Nanobody substitutions against a PPPDE domain-containing protein

The target is a PPPDE domain-containing protein from Acrobeloides nanus. Its site centres on two helical stretches rich in nonpolar side chains.

Target sequence: MGFPVKLYVYEITNGLARGISMPLLGRQIDGVWHTGITVYDKEYFFGSGGIAYVPLGSFMLGPPTEVVDLGETEIPQELFEEYLNELSETTFEGYKYHLLNHNCNTFSNELAGFLTGNTIPEKITNLPNEVMSTPFGQMLMPFIDSMMMQFNEGIHVHAESANRNIASTSSTTTTASYSTSSNSTIGNQGTIEAKDSITFTTDRDETKDSNKDKKNEGNEQNGSSGNKNEHLDLD

Starting nanobody: QVQLQESGGGLVQPGGSLRLSCAASGSISDILFMGWYRQAPGKQREPVAISTSDGSTSYAEPVKGRFTISRDNAQNKVYLQMNSLKPEDTAVYYCWLLEKGSSPPSWGQGTQVTVSS

The two are predicted to dock like this:
Amino acid sequence: MGFPVKLYVYEITNGLARGISMPLLGRQIDGVWHTGITVYDKEYFFGSGGIAYVPLGSFMLGPPTEVVDLGETEIPQELFEEYLNELSETTFEGYKYHLLNHNCNTFSNELAGFLTGNTIPEKITNLPNEVMSTPFGQMLMPFIDSMMMQFNEGIHVHAESANRNIASTSSTTTTASYSTSSNSTIGNQGTIEAKDSITFTTDRDETKDSNKDKKNEGNEQNGSSGNKNEHLDLD
Amino acid sequence: QVQLQESGGGLVQPGGSLRLSCAASGSISDILFMGWYRQAPGKQREPVAISTSDGSTSYAEPVKGRFTISRDNAQNKVYLQMNSLKPEDTAVYYCWLLEKGSSPPSWGQGTQVTVSS
Repeated sequence: MGFPVKLYVYEITNGLARGISMPLLGRQIDGVWHTGITVYDKEYFFGSGGIAYVPLGSFMLGPPTEVVDLGETEIPQELFEEYLNELSETTFEGYKYHLLNHNCNTFSNELAGFLTGNTIPEKITNLPNEVMSTPFGQMLMPFIDSMMMQFNEGIHVHAESANRNIASTSSTTTTASYSTSSNSTIGNQGTIEAKDSITFTTDRDETKDSNKDKKNEGNEQNGSSGNKNEHLDLD
Repeated sequence: QVQLQESGGGLVQPGGSLRLSCAASGSISDILFMGWYRQAPGKQREPVAISTSDGSTSYAEPVKGRFTISRDNAQNKVYLQMNSLKPEDTAVYYCWLLEKGSSPPSWGQGTQVTVSS
């Protein structure tokens, strides 16, 4: 009996991509996707801060837009985490993140293959090609790049905070000092930003997404809310 | 409901200049993007220039260095300064905008630009 493996899929534009794509791109794009792999009661993802994870159910964006069943794995968690450590020191170092060619979905596809032999849905992995085939998509790339940098910062800062909260409420044992350097150290001062452009106030009646504050408290012990802001929010 | 009205089109000789203007009226909230598309005879509509609320701009390759988009946020207008015009720039030029939280974009009726010797 194995461990269930799933792909959590998040539409990160709150429906904007779907609404503007036909009139502006000339083709229908149903969303801009971020993904993570869930296994061993955690959700693993890759961003510009490297490989990271959160406890299952605690990702920054709340519940996923879609869940894809990828099957089961018999790989023990300890071997999987050794594999992740190797990836984090080679092909999935944070500075190698590239929105088009080496992103969160590239990572999720690699993990799906390692854990189960399956791939993730092609609508997710083909999106960069679909956008870049249009002149409007090419003109938007600087803005997409900027928004994705802010999104990446937010998810890593959030992950630090989510993992720290669990350590402080359950068992403390200096677990933090044991979490050694096997996890990559994420550059954490992020103050945020505001993921302003990504965390729209939507005008729809939302079911109940739990908006976590993008400003994350990661390891900000001194996080007095000092840094403000670029209220240049979304643009 | 936002309404867009373009002006400033016309006939001009190659090498000449035109300045297009687009006025937005109606109930307008925060604008995320404003910009210009064009459609030449027999061709598909293509983007020309885009401006964001923070002042960032982007241009299609054929017009870089020759066209400049600018905004007057107080009057809800966007402009397209077109210099060094070429016959290939002949098209109907459309203004468009996207309000934050709104979809789809609003479009103007278009203004004709003709570059002919």

Numbering is sequential along each chain, not by antibody convention. All structures and binding changes here are computational predictions rather than observations.

Initially, the binder's framework residues Tyr37 and Trp107 join Trp96 and Pro105 of CDR3 around target Leu24. Binder Pro47 and Ile50 cover target Phe136 and Met139, while binder Ser58 hydrogen-bonds to that methionine's backbone. The starting nanobody is the first running best, and substitutions carry forward only when they improve on the running best.

Round 1. With tyrosine in place of Phe33 in CDR1, the predicted effect is negative. The phenylalanine rests against target Leu140, whereas the variant cannot be placed reliably. The added hydroxyl may suit this nonpolar neighbour poorly.

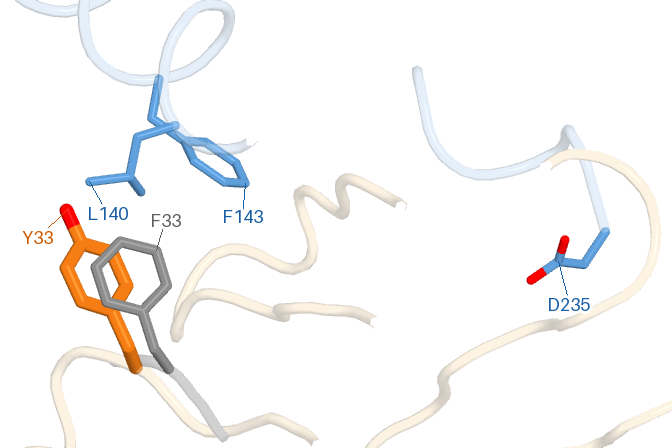
Tyrosine (orange) in place of Phe33 (gray), with target Leu140, Phe143 and Asp235 (blue). Throughout, dashed lines are the polar contacts of just the one model drawn; only those that persist from model to model count as bonds in the text.

Round 2. Methionine in place of Leu32 in CDR1 has a negative predicted effect. The leucine only grazes target Leu16, and the variant's binding position is uncertain. So marginal a contact does not explain the loss.

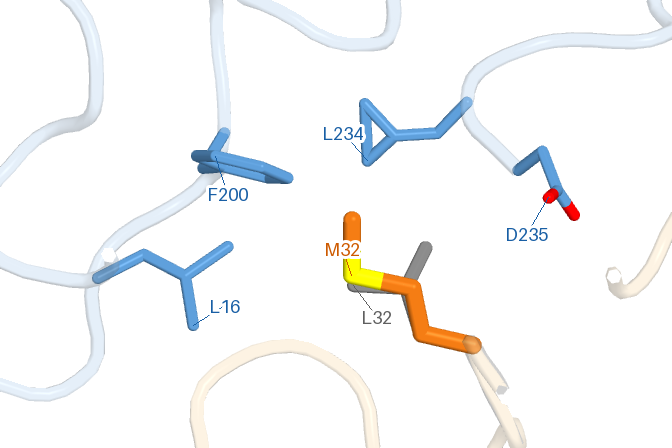
Methionine in place of Leu32, overlaid on the earlier pose, with target Leu16 and Phe200.

Round 3. For valine in place of Thr52 in CDR2, the predicted effect is positive, giving a new running best. Both residues lie against target Phe143. Exchanging a hydroxyl for a methyl preserves the branched shape and probably offers the ring a better hydrophobic partner.

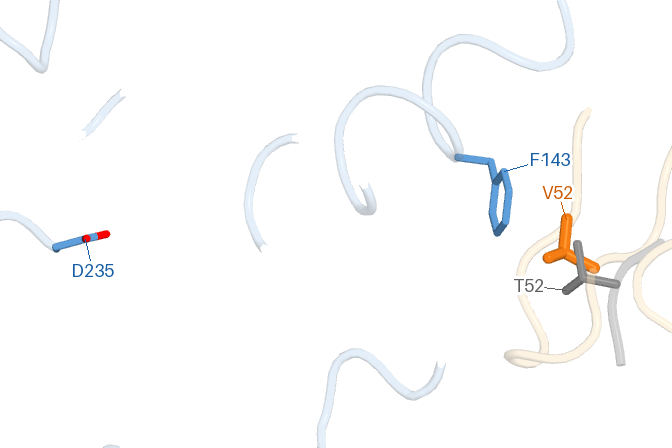
Valine in place of Thr52, with target Phe143 and Asp235.

Round 4. Asparagine in place of Ser58 in CDR2 has a strongly negative predicted effect. Serine both touches target Met139 and hydrogen-bonds to its backbone; with asparagine, no dependable complex emerges. The larger amide may not fit the geometry of that bond.

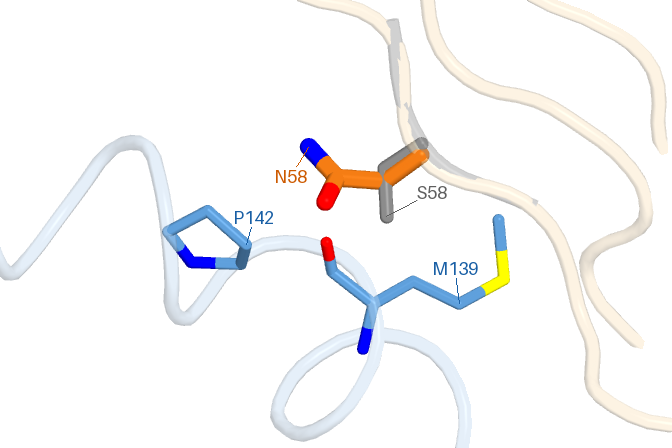
Asparagine in place of Ser58, overlaid on the earlier pose, with target Met139 and Pro142.

Round 5. Glycine in place of Ser56 in CDR2 and threonine in place of Ser103 in CDR3 have a positive predicted effect, and both carry forward. Ser56 has no stable contact in the running best, while glycine brushes target Phe143; threonine keeps serine's contact with target Gly19. The binder shifts, so that target Phe143 meets binder Ser58 and leaves binder Phe33. Neither substitution can be credited alone.

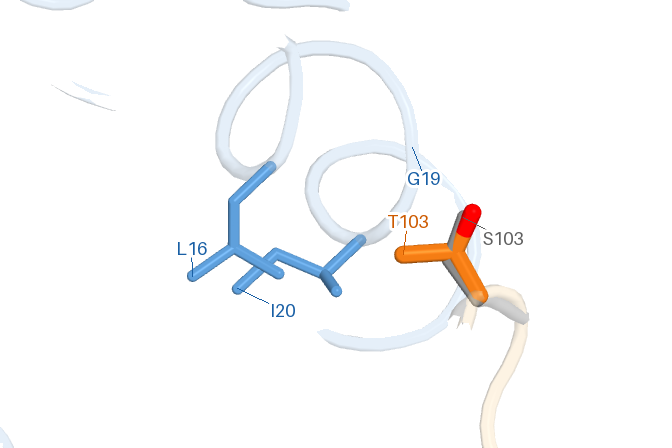
Threonine in place of Ser103, the old binder overlaid on the new pose, with target Leu16, Gly19 and Ile20.

Round 6. With tyrosine in place of Ser58, the predicted effect is strongly negative. Serine now sits against target Met139 and Phe143 while keeping its hydrogen bond, but the variant finds no reliable arrangement. Tyrosine retains a hydroxyl, though on a ring probably too bulky for this space.

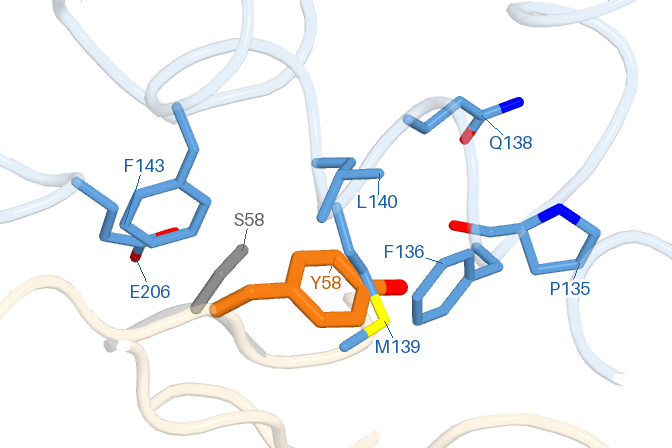
Tyrosine in place of Ser58, overlaid on the earlier pose, with target Phe136, Met139 and Phe143.

Round 7. Phenylalanine in place of Tyr59 in CDR2 accompanies leucine in place of Pro105 in CDR3, and the predicted effect is strongly negative. Position 59 still skims target Met139, and position 105 still meets target Pro23 and Leu24. The binder moves, bringing its Leu98 against target Leu16. These contacts do not explain the decline, although losing proline's rigidity might contribute.

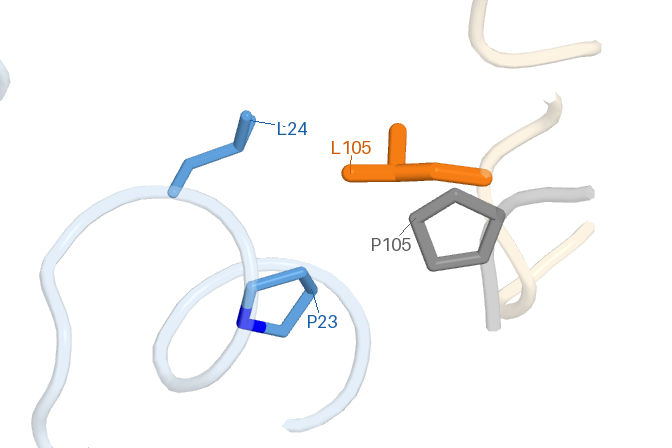
Leucine in place of Pro105, with target Pro23 and Leu24.

Round 8. The predicted effect of asparagine in place of Gly101 in CDR3 is essentially neutral, and glycine stays. Neither residue engages the target consistently, which may be why the exchange matters little.

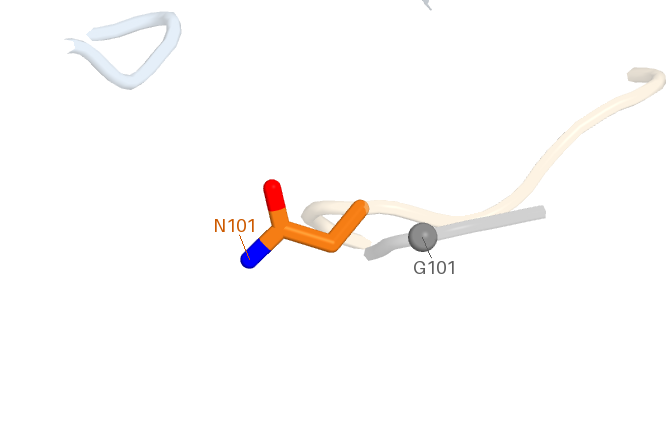
Asparagine in place of Gly101, with no target residue near enough to draw.

Round 9. Valine in place of Ile28 and leucine in place of Phe33, both in CDR1, give a positive predicted effect and enter the running best. Position 28 has no lasting contact before or after. Leucine keeps target Leu140 and adds target Phe200, while a shift brings binder Asp54 against target Thr201. The smaller nonpolar residue may fit better between helix and loop, though its contribution is not isolated.

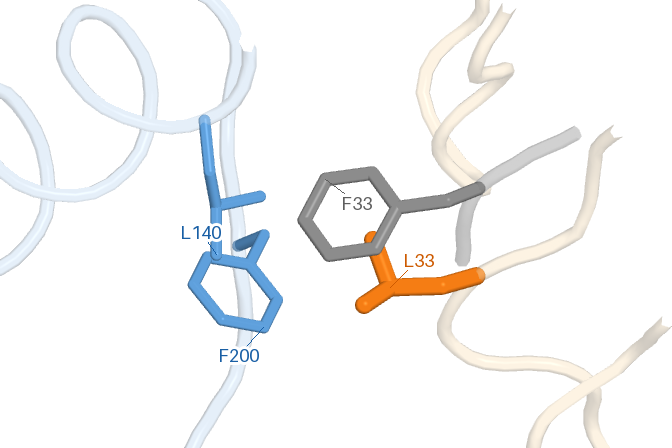
Leucine in place of Phe33, with target Leu140 and Phe200.

Round 10. With proline in place of Asp54 and glycine in place of Ser58, both in CDR2, the predicted effect is negative. Proline gives up target Thr201. Glycine loses the hydrogen bond and target Phe143, retaining only a faint touch on target Met139. Binder Leu32 and Leu33 also leave target Phe200 as the pose changes. Either substitution could be responsible.

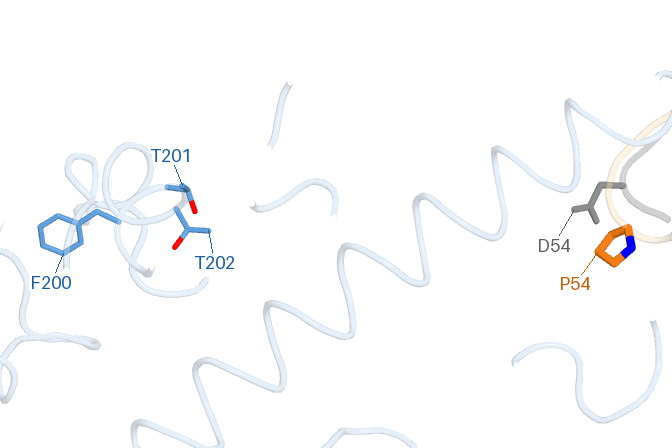
Proline in place of Asp54, with target Phe200, Thr201 and Thr202.

Round 11. Aspartate in place of Ile50 and leucine in place of Tyr59, both in CDR2, have a strongly negative predicted effect. Isoleucine covers target Phe136 and Met139, while tyrosine scarcely reaches the latter; the variant has no trustworthy placement. Burying a charge against nonpolar residues is a plausible cause, but the substitutions cannot be separated.

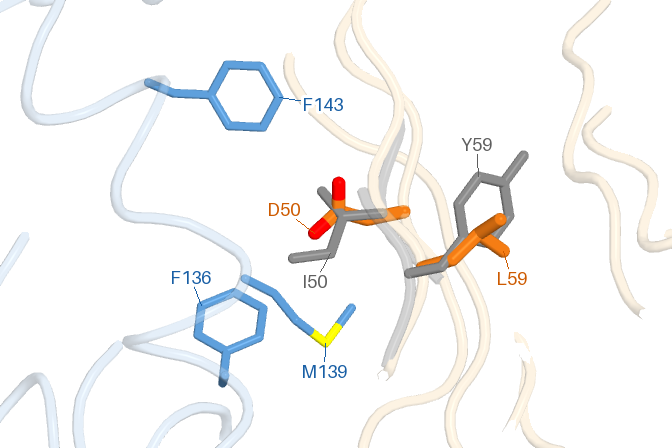
Aspartate in place of Ile50 and leucine in place of Tyr59, overlaid on the earlier pose, with target Phe136, Met139 and Phe143.

Round 12. For arginine in place of Leu33 with aspartate in place of Ser53 in CDR2, the predicted effect is strongly negative. Leucine bridges target Leu140 and Phe200, and serine lightly touches the latter. The variant's position is unresolved, perhaps because these hydrophobic partners cannot compensate charged groups for lost water.

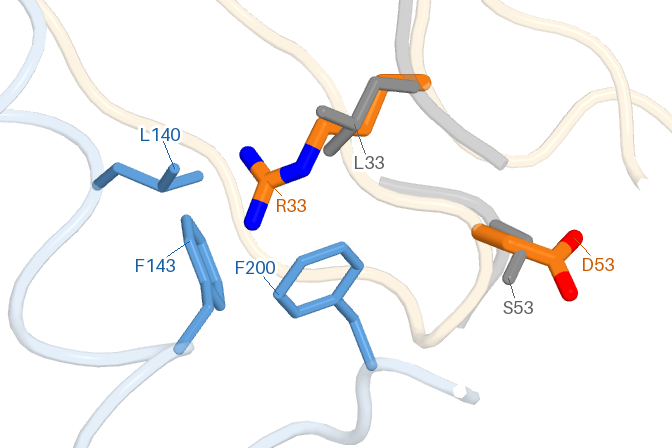
Arginine in place of Leu33 and aspartate in place of Ser53, overlaid on the earlier pose, with target Leu140, Phe143 and Phe200.

Round 13. Phenylalanine in place of Gly56 and tyrosine in place of Ser58 produce a strongly negative predicted effect. Glycine grazes target Phe143 and Thr202, and serine bonds to target Met139, but the variant yields no convincing complex. Crowding is plausible, and round 6 suggests that tyrosine alone could suffice.

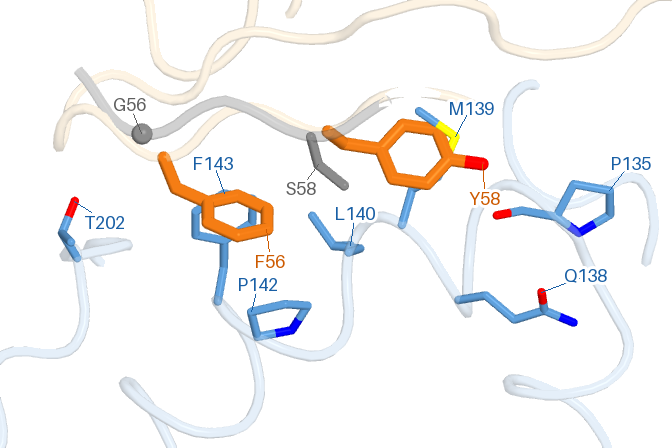
Phenylalanine in place of Gly56 and tyrosine in place of Ser58, overlaid on the earlier pose, with target Met139, Phe143 and Thr202.

Round 14. With isoleucine in place of Leu33 and proline in place of Gly56, the predicted effect is negative. Proline settles against target Phe143, but isoleucine holds neither target Leu140 nor Phe200. In the shifted binder, Leu32 loses target Phe200 and Asp54 loses target Thr201. Isoleucine's earlier branching or proline's constrained backbone may disturb the fit.

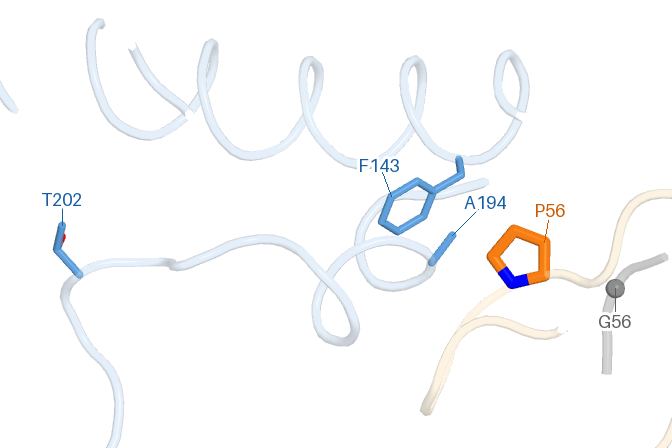
Proline in place of Gly56, with target Phe143, Ala194 and Thr202.

Round 15. Serine in place of Val52 has a negative predicted effect. Contact with target Phe143 survives, although the binder moves. Together with round 3, this suggests that the ring prefers a nonpolar neighbour here to one bearing a hydroxyl.

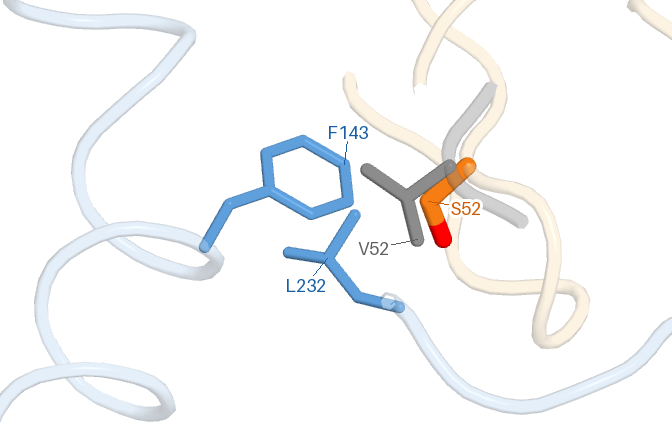
Serine in place of Val52, the old binder overlaid on the new pose, with target Phe143 and Leu232.

Round 16. Threonine in place of Val52 joins glutamate in place of Pro105, and the predicted effect is strongly negative. Position 52 keeps target Phe143, and position 105 keeps target Pro23 and Leu24. However, a shift parts binder Leu32 and Leu33 from target Phe200, and binder Asp54 from target Thr201. Threonine reverses round 3, and a charge beside nonpolar residues probably adds to the cost.

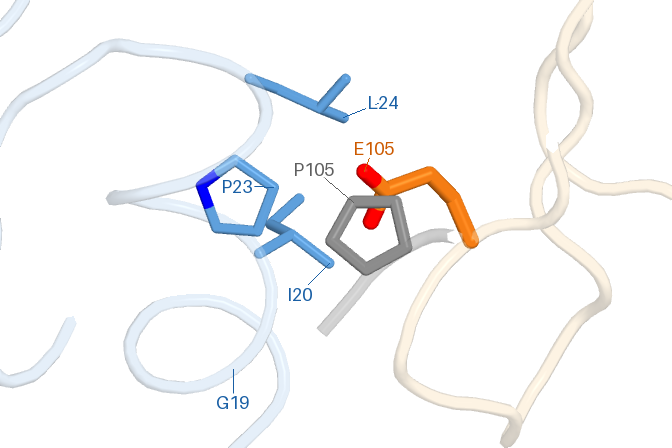
Glutamate in place of Pro105, with target Gly19, Ile20, Pro23 and Leu24.

The overall best is the round 9 design, carrying Val28, Leu33, Val52, Gly56 and Thr103. Its predicted binding is far better than the starting nanobody's, with moderate confidence in the modelled interface.

Final sequence: QVQLQESGGGLVQPGGSLRLSCAASGSVSDILLMGWYRQAPGKQREPVAISVSDGGTSYAEPVKGRFTISRDNAQNKVYLQMNSLKPEDTAVYYCWLLEKGSTPPSWGQGTQVTVSS

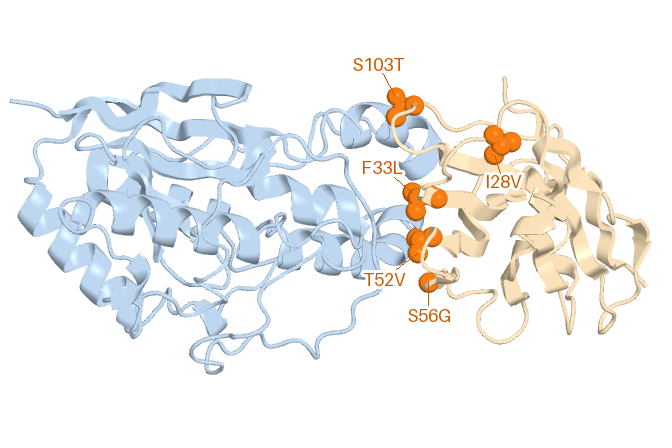
The final complex, with the target pale blue, the binder pale orange and side chains that differ from the start as orange spheres.

The predictions favor a largely hydrophobic binding face. Binder Tyr37, Trp96, Pro105 and Trp107 surround target Leu24, with Tyr37 bonding to its backbone, while binder Pro47 and Ile50 cover target Phe136 and Met139. Of these, only Ile50 and Pro105 are varied, and never alone. The clearest preferences are for nonpolar valine at binder position 52, against target Phe143, and small, hydrogen-bonding serine at 58, beside target Met139. Paired substitutions lend weaker support to leucine at 33, spanning target Leu140 and Phe200, glycine at 56 and threonine at 103. The predictions disfavor larger residues at 58 and hydroxyls at 52 and, less certainly, charges at 33, 50 or 105, loss of Pro105, and changes that draw the binder away from target Phe200 and Thr201.